The starting design was a 115-residue nanobody that sat against a helix of a DRBM domain-containing protein from Rhizoctonia solani.

Target sequence: MSTNFSVNPDDFVMKLNNLLQAKGKLNTLSWRETSSGPAHGPEWTISAYINNQEYGYGTHRTKQGARHQAARMALDQLALLDSIDEDDLQEFD

Starting nanobody: QLQLVESGGGLVQAGGSMRLSCAASRNFSSYIMGWHRQAPGKQRELVAKILNKITVYADSVKGRFTISRDNTKNTVYLQMNSLKVEDTAVYYCAAYEIEYEKVYWGQGTQVTVSS

Modelled complex:
Amino acid sequence: MSTNFSVNPDDFVMKLNNLLQAKGKLNTLSWRETSSGPAHGPEWTISAYINNQEYGYGTHRTKQGARHQAARMALDQLALLDSIDEDDLQEFD
Amino acid sequence: QLQLVESGGGLVQAGGSMRLSCAASRNFSSYIMGWHRQAPGKQRELVAKILNKITVYADSVKGRFTISRDNTKNTVYLQMNSLKVEDTAVYYCAAYEIEYEKVYWGQGTQVTVSS
Repeated sequence: MSTNFSVNPDDFVMKLNNLLQAKGKLNTLSWRETSSGPAHGPEWTISAYINNQEYGYGTHRTKQGARHQAARMALDQLALLDSIDEDDLQEFD
Repeated sequence: QLQLVESGGGLVQAGGSMRLSCAASRNFSSYIMGWHRQAPGKQRELVAKILNKITVYADSVKGRFTISRDNTKNTVYLQMNSLKVEDTAVYYCAAYEIEYEKVYWGQGTQVTVSS
């Protein structure tokens, strides 16, 4: 039996991929990874780029954690930008 | 409360360039800023918007127009290159609250592109 939503609601990377695929923009997504700090527990910084613009970043002790933070931030910014395109064309206060 | 004042409009020949400015009455770092335009007989349309460093453009202006902001001067800019007669419109600056509850508009500045 299949459903149309994820059993892992915190998989922000999958949500970002799905959103961009629905917009026909998945091929514009890229990731940049760097590490820093002491050899005994480096910190990872990962950035999500869409159309060569940084939409999100995350810093975490693991790559997975940093990617999830970056994806969450990118989703939030995409949602904000998309919402004003559709609502504000015809409304004035 | 938040007031926006556009400047820089005027008459320009097709193929020319022009830069619009929008000065905000106070800090706008928490806002999405944008430029809209309204040509005679048409509805107002989005031209460009900026959230932090992320820019988004209408297809009709991509590659020709650049939106930018200087938070230390509370000013948003629209650099318009390779202007076409079809770009003739009143250009409005807009500030959108991050939570999307209010939009503040400037009074607009006329841009006229002659052939």

The binder's Ile32 in CDR1, Lys49, Leu51 and Ile54 in CDR2, and Tyr96 in CDR3 covered a helical face formed by target Gln77, Leu80, Leu81 and Ile84. Binder Thr55 hydrogen-bonded to Gln53 on a target strand, and framework Arg44 lay against target Phe92. All structures here were generated by a model, and all effects on binding were predicted by scoring them, not measured. Each mutant carried swaps in the binder and was compared with the template, the best design up to that point.

The first mutant was Ile32Leu/Lys49Thr. Ile32 had rested on target Leu80 and Ile84, while Lys49 had lain along target Leu81 and Ile84, hydrogen-bonded to the Leu81 backbone and formed a salt bridge with Asp85. By the score, the mutant was far inferior. It could not be placed reliably on the target. Threonine is too short and uncharged to replace lysine's contacts, a plausible cause, though Leu32 may have contributed.

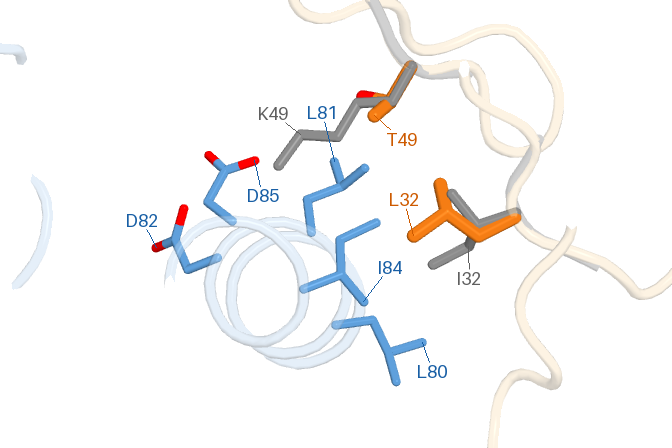
Lys49Thr and Ile32Leu are laid onto the earlier pose, with old side chains gray, new ones orange, and target Leu80, Leu81, Ile84 and Asp85 blue. Throughout, dashed lines are the polar contacts of just the one model drawn; the discussion ignores those that don't recur across predictions.

Lys49Phe/Val103His changed the same lysine and a CDR3 valine that only grazed target Asp88. This mutant was far inferior by the score, and its position on the target was uncertain. Phenylalanine offers ample nonpolar surface but no side-chain hydrogen bond or charge, which suggested that lysine's polar tip mattered.

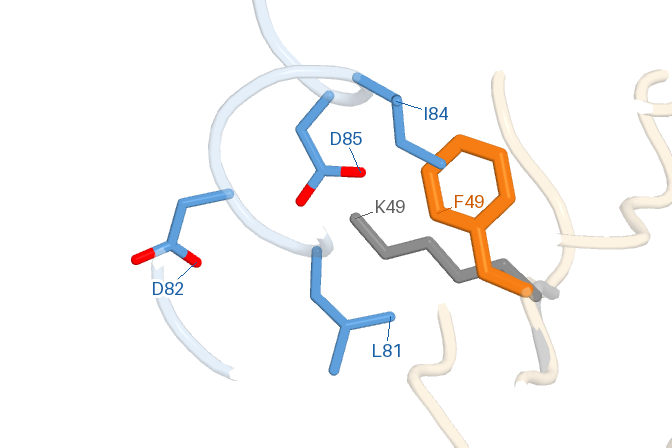
Lys49Phe is laid onto the earlier pose beside target Leu81, Ile84 and Asp85.

Ile32Val/Tyr100Glu shortened the side chain facing target Leu80 and Ile84 and replaced a tyrosine with no stable target contact. The score put it about level with the template, which was retained. Val32 reached both target residues and Glu100 found no partner, so the extra methyl group of isoleucine appeared dispensable.

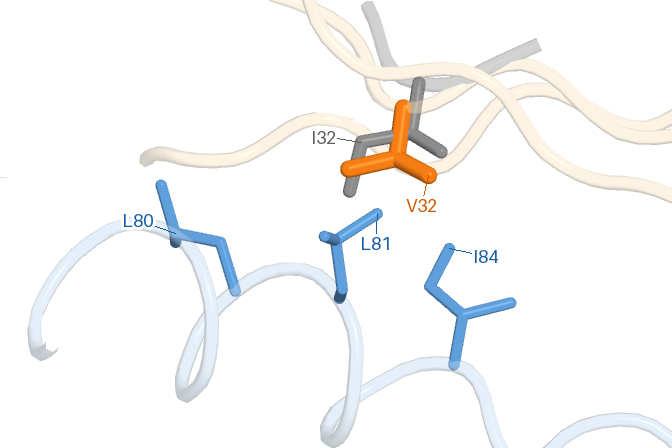
Ile32Val is shown with target Leu80, Leu81 and Ile84.

Ile32Val/Val56Ile/Glu101Lys combined that shortening with swaps at Val56, which brushed target Tyr55 and Leu81, and Glu101, which had no lasting contact. The mutant was superior by the score and became the template. Val32 now rested only on target Ile84, but Ile56 settled against target Leu81 and Lys101 formed a salt bridge with target Glu91. Either the added packing or a charge better suited to the target's acidic tail could explain the gain.

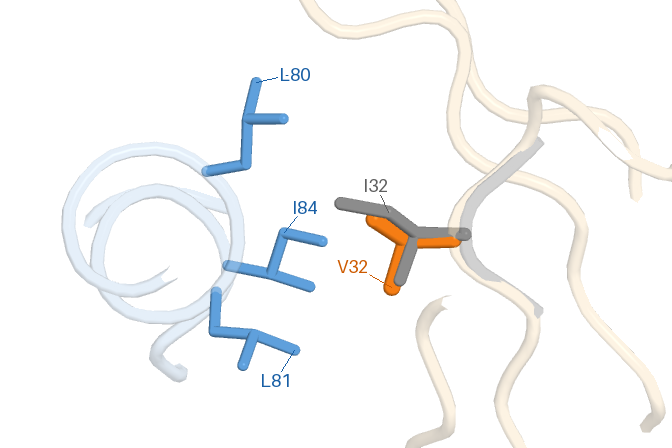
Ile32Val appears opposite target Leu80, Leu81 and Ile84.

Ile98Leu/Lys102Asn/Val103Ile altered CDR3. Ile98 had contacted target Leu80, Ser83 and Phe92, and that phenylalanine also met Val103 and, faintly, Lys102. The result was inferior by the score. Leu98 kept only target Leu80, Asn102 had no steady partner, and Ile103 moved to target Asp87 and Asp88. The Lys101 salt bridge disappeared, as did the contact of binder Tyr96 with target Leu89. Exchanging an aromatic neighbor for acidic ones probably served these nonpolar side chains poorly.

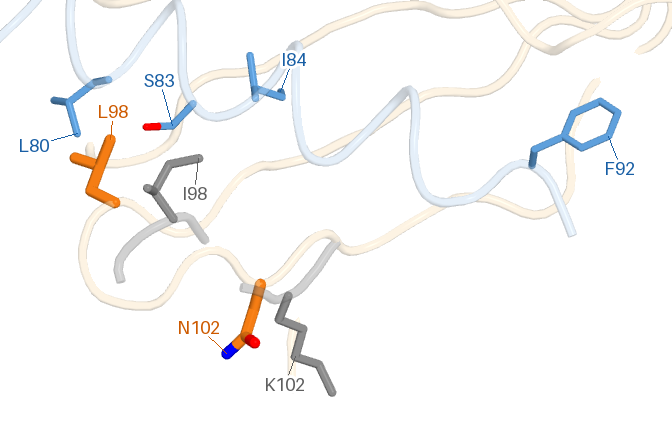
Ile98Leu and Lys102Asn are shown with target Leu80, Ser83, Ile84 and Phe92.

In Ile54Val/Tyr96Gln, the old isoleucine had spanned target Tyr55, Gln77 and Leu81, and the tyrosine had covered target Ile84 and Leu89. The score rated this mutant far inferior. In a shifted pose, Val54 lost target Gln77, while Gln96 hydrogen-bonded to target Ser83 and the Ile84 backbone. Binder Ile98 left target Phe92, and the Lys101 salt bridge broke. The new hydrogen bonds apparently could not make up for these losses.

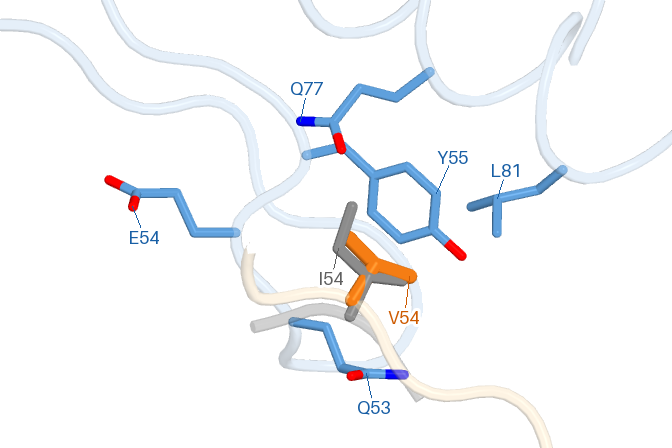
Ile54Val is shown among target Tyr55, Gln77 and Leu81.

Leu51Val/Lys53Phe replaced a leucine seated on target Gln77, Leu80 and Leu81 and a lysine that skimmed target Gln53. It proved far inferior by the score. Phe53 gained contact with target Glu54 and Tyr55, but Val51 reached only Leu81, and binder Ile98 lost target Leu80. Covering the helix seemed to matter more than adding contact with the strand.

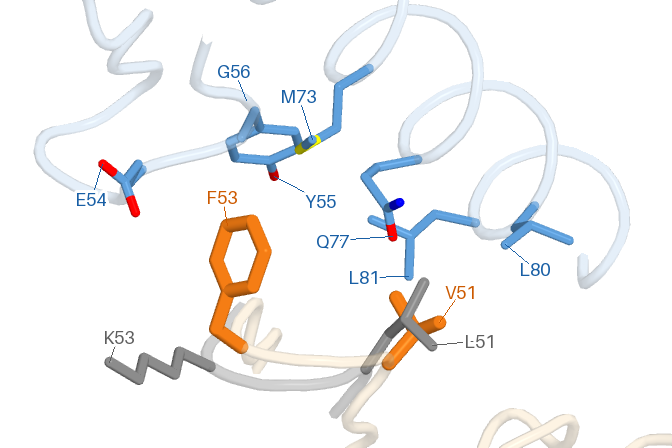
Leu51Val and Lys53Phe appear with target Glu54, Tyr55, Gln77, Leu80 and Leu81.

Ile54Ser/Lys101Trp/Val103Tyr changed the isoleucine between the target's strand and helix, the lysine paired with target Glu91, and the valine on target Phe92. By the score it was far inferior, and no dependable pose emerged. A small polar serine may have left a hydrophobic gap, though the lost charge and two bulky rings could also have been responsible.

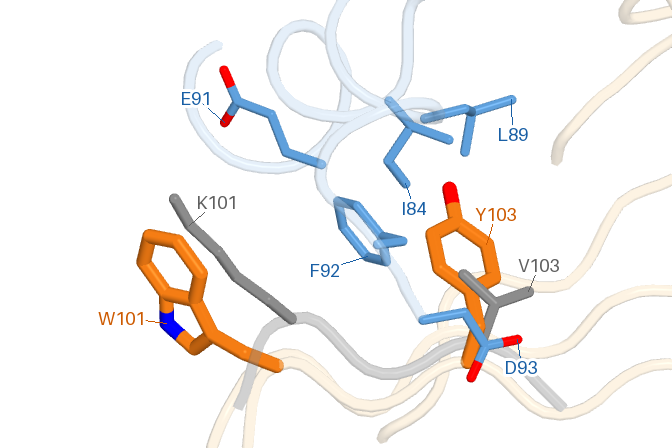
Lys101Trp and Val103Tyr are laid onto the earlier pose near target Leu89, Glu91 and Phe92.

Lys49Glu/Lys101Met replaced two lysines. In this template Lys49 lay along target Leu81 and Ile84 and bonded to the Leu81 backbone, while Lys101 paired with target Glu91. The mutant came out far inferior by the score. It adopted a different pose, with Glu49 against target Gln77, Leu80 and Leu81 and Met101 making no stable contact. Glutamate cannot donate lysine's hydrogen bond, and nearby acidic target residues probably repelled it.

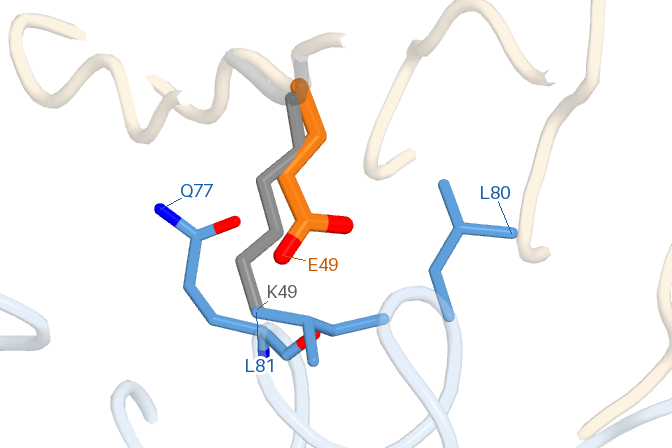
Lys49Glu is shown with the old binder laid onto the new pose, beside target Gln77, Leu80 and Leu81.

Ile54Val/Lys101Phe trimmed the side chain touching target Tyr55, Gln77 and Leu81 and replaced the partner of target Glu91. The score placed it far below the template. Val54 again lost target Gln77, and Phe101 lay on target Asp87. As the pose shifted, target Phe92 passed from binder Ile98 and Val103 to Arg44 and Trp105, and binder Tyr96 lost target Leu89. Both Val54 mutants pointed to a need for isoleucine's reach, although both also lacked the Lys101 salt bridge.

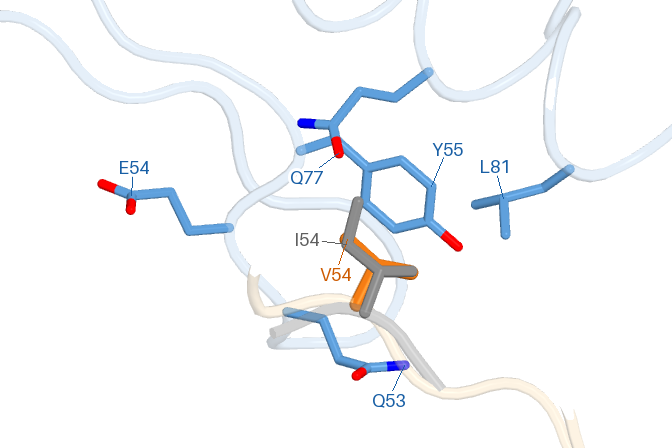
Ile54Val appears beside target Tyr55, Gln77 and Leu81.

Leu51Ile/Tyr96Phe moved the branch point of the leucine on target Gln77, Leu80 and Leu81 and removed the hydroxyl from the tyrosine on target Ile84 and Leu89. Conservative as the swaps were, the mutant was far inferior by the score. Ile51 lost target Gln77, and Phe96 met target Ser83 and Ile84. Binder Val103 gained target Leu89, but binder Ile54, Ile98 and Lys101 lost target Leu81, Phe92 and Glu91, respectively. Exact shape seemed to count as well as hydrophobicity.

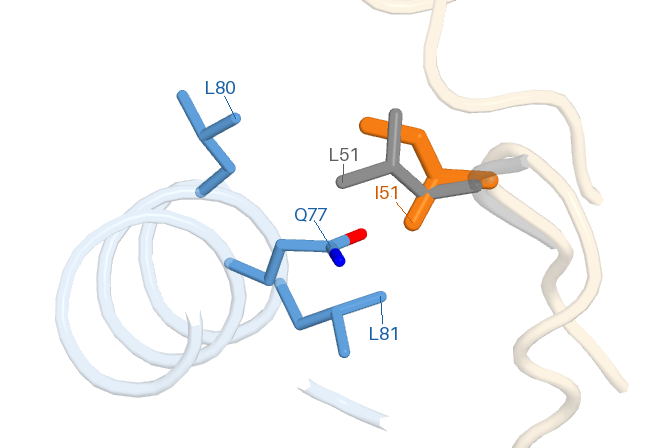
Leu51Ile is shown against target Gln77, Leu80 and Leu81.

Ile54Asn/Lys102Leu put an amide where isoleucine had met target Tyr55, Gln77 and Leu81, and changed a lysine in slight contact with target Phe92. This pairing was far inferior by the score. Its pose was too uncertain to yield contacts, but asparagine's polarity was probably a poor match for that largely nonpolar site.

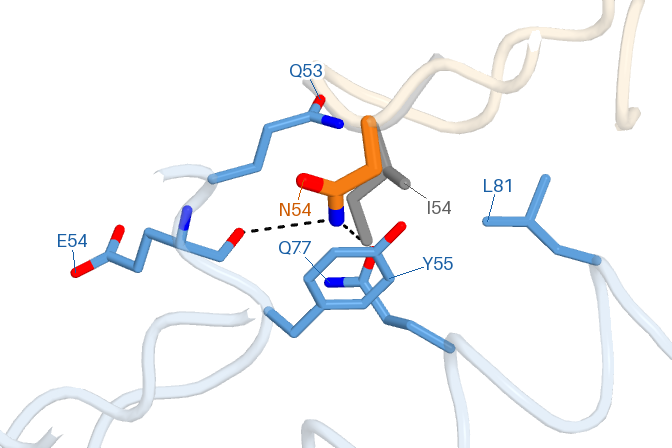
Ile54Asn is shown with target Tyr55, Gln77 and Leu81.

Met33Val/Val103Leu involved a CDR1 methionine without a steady target contact and the valine resting on target Phe92. Superior by the score, it became the template. Both new side chains only grazed target Ile84, but the pose shifted. Binder Val32 gained target Leu81, framework His36 hydrogen-bonded to the target Ile84 backbone, and Lys49 regained its salt bridge with target Asp85. Binder Tyr96 gave up target Ile84 and Leu89, and Ile98 left target Phe92. The benefit was probably indirect, arising from a better seat on the helix.

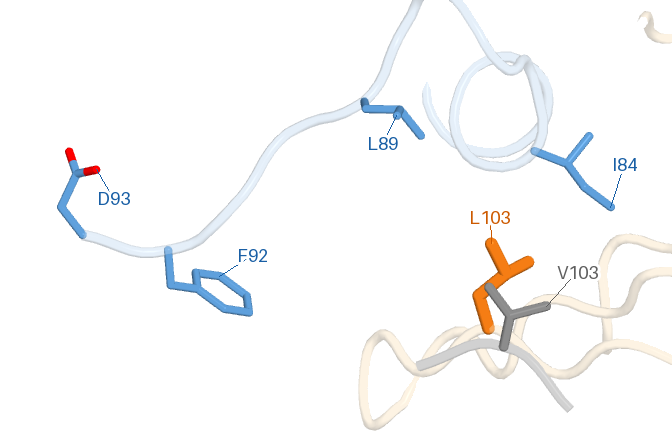
Val103Leu appears with target Ile84, Leu89 and Phe92.

Val33Met/Ile56Val restored two starting residues, where Val33 had brushed target Ile84 and Ile56 had leaned on target Leu81. The score was essentially unchanged, and the template stayed. Met33 lightly touched target Ile84, Val56 skimmed target Tyr55 and Leu81, and binder Tyr96 recovered target Ile84. Neither Val33 nor Ile56 seemed essential here, which pointed to Leu103 as the likelier source of the preceding gain.

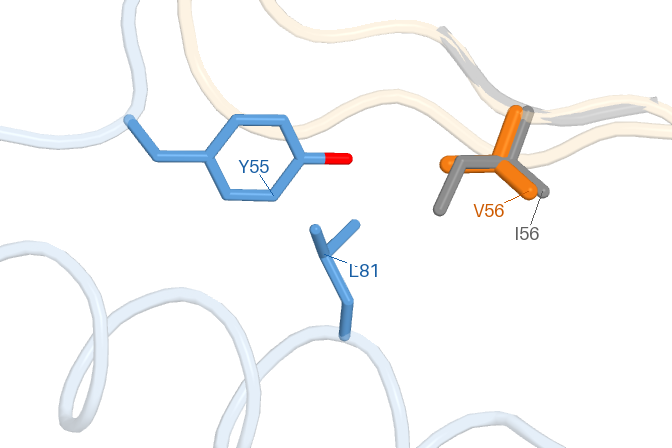
Ile56Val is shown beside target Tyr55 and Leu81.

Val33Ala/Ile98Pro shrank the valine near target Ile84 and replaced the isoleucine on target Leu80. The score judged this mutant superior, and both swaps passed into the template. Ala33 and Pro98 kept their predecessors' contacts, while binder Tyr96 gained target Leu80 and Leu103 settled onto target Ile84. Proline restricts the backbone and may have held CDR3 against the helix, though alanine could also have helped.

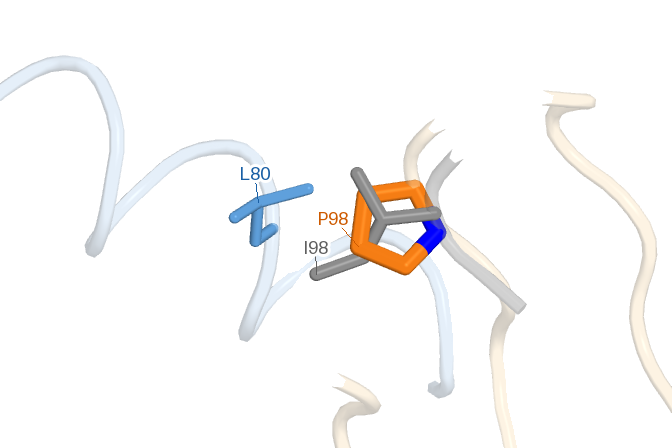
Ile98Pro is shown next to target Leu80.

Leu51Tyr/Tyr96Thr enlarged the residue on target Gln77, Leu80 and Leu81 and shrank the one on target Leu80, Ser83 and Ile84. It was far inferior by the score. Tyr51 lost target Gln77, as valine and isoleucine had, and Thr96 no longer reached target Leu80. Leucine thus appeared to fit position 51 particularly well, although it was never swapped alone.

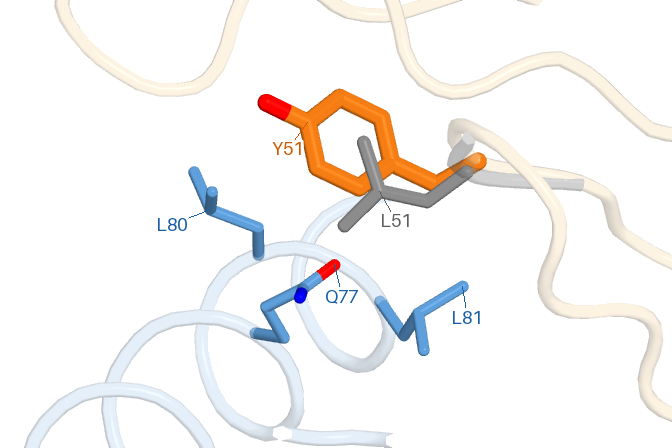
Leu51Tyr appears with target Gln77, Leu80 and Leu81.

Phe28Ile/Thr55Ile changed a phenylalanine with no regular target contact and a threonine whose backbone hydrogen-bonded to target Gln53. Mutant and template were comparable by the score, so neither swap was kept. Ile28 found no partner and Ile55 preserved the bond, presumably because a main-chain interaction depends little on the side chain.

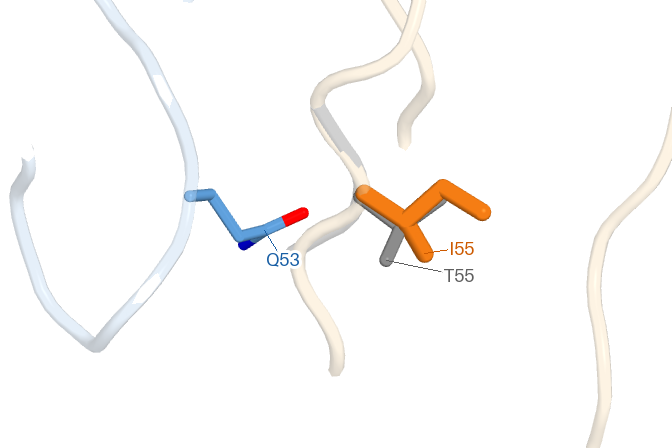
Thr55Ile is shown beside target Gln53.

Lys53Gln/Pro98Ile neutralized a lysine that grazed target Gln53 and reverted the proline on target Leu80. By the score, this mutant was inferior. Both new residues kept those contacts, but binder Tyr96 lost target Leu80. That supported the idea that proline positioned the nearby tyrosine, although the lost charge may also have mattered.

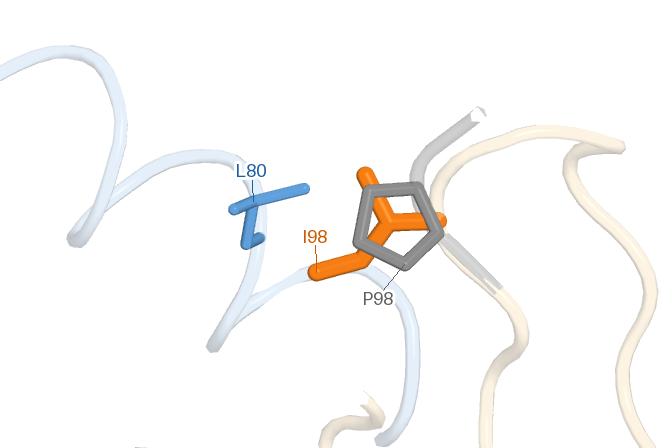
Pro98Ile is shown against target Leu80.

The best design overall therefore carried Ile32Val/Met33Ala/Val56Ile/Ile98Pro/Glu101Lys/Val103Leu. It was far superior to the start by the score, and its interface was predicted with confidence.

Final nanobody: QLQLVESGGGLVQAGGSMRLSCAASRNFSSYVAGWHRQAPGKQRELVAKILNKITIYADSVKGRFTISRDNTKNTVYLQMNSLKVEDTAVYYCAAYEPEYKKLYWGQGTQVTVSS

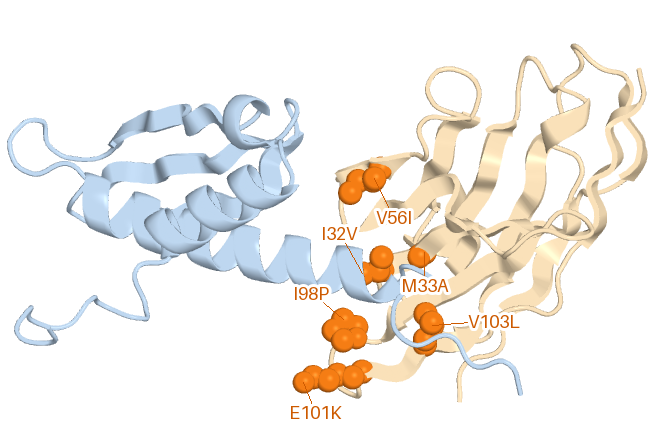
The whole final complex shows the target in pale blue and the binder in pale orange, with side chains that differ from the start as orange spheres.

The predictions favored a binder that closely covered target Leu80, Leu81 and Ile84 and made polar contacts around that patch. In CDR2, this meant lysine at 49 for the target's Leu81 backbone and Asp85, leucine at 51 across the helix, and isoleucine at 54 between target Tyr55 and Gln77. In CDR3, they favored tyrosine at 96 and proline at 98 over target Leu80, with leucine at 103 on target Ile84. Binder Val32, Ile56 and Ala94 completed the nonpolar surface, while binder His36, Asn52 and the Thr55 backbone hydrogen-bonded to target Ile84, Gln77 and Gln53, respectively.

Binder positions 28, 55 and 100 tolerated the swaps tried, and firm contact with target Phe92 was not required. Although swaps were always tested in combination, the predictions argued against removing the positive charge at 49, reshaping Leu51, making position 54 shorter or polar, or replacing Tyr96.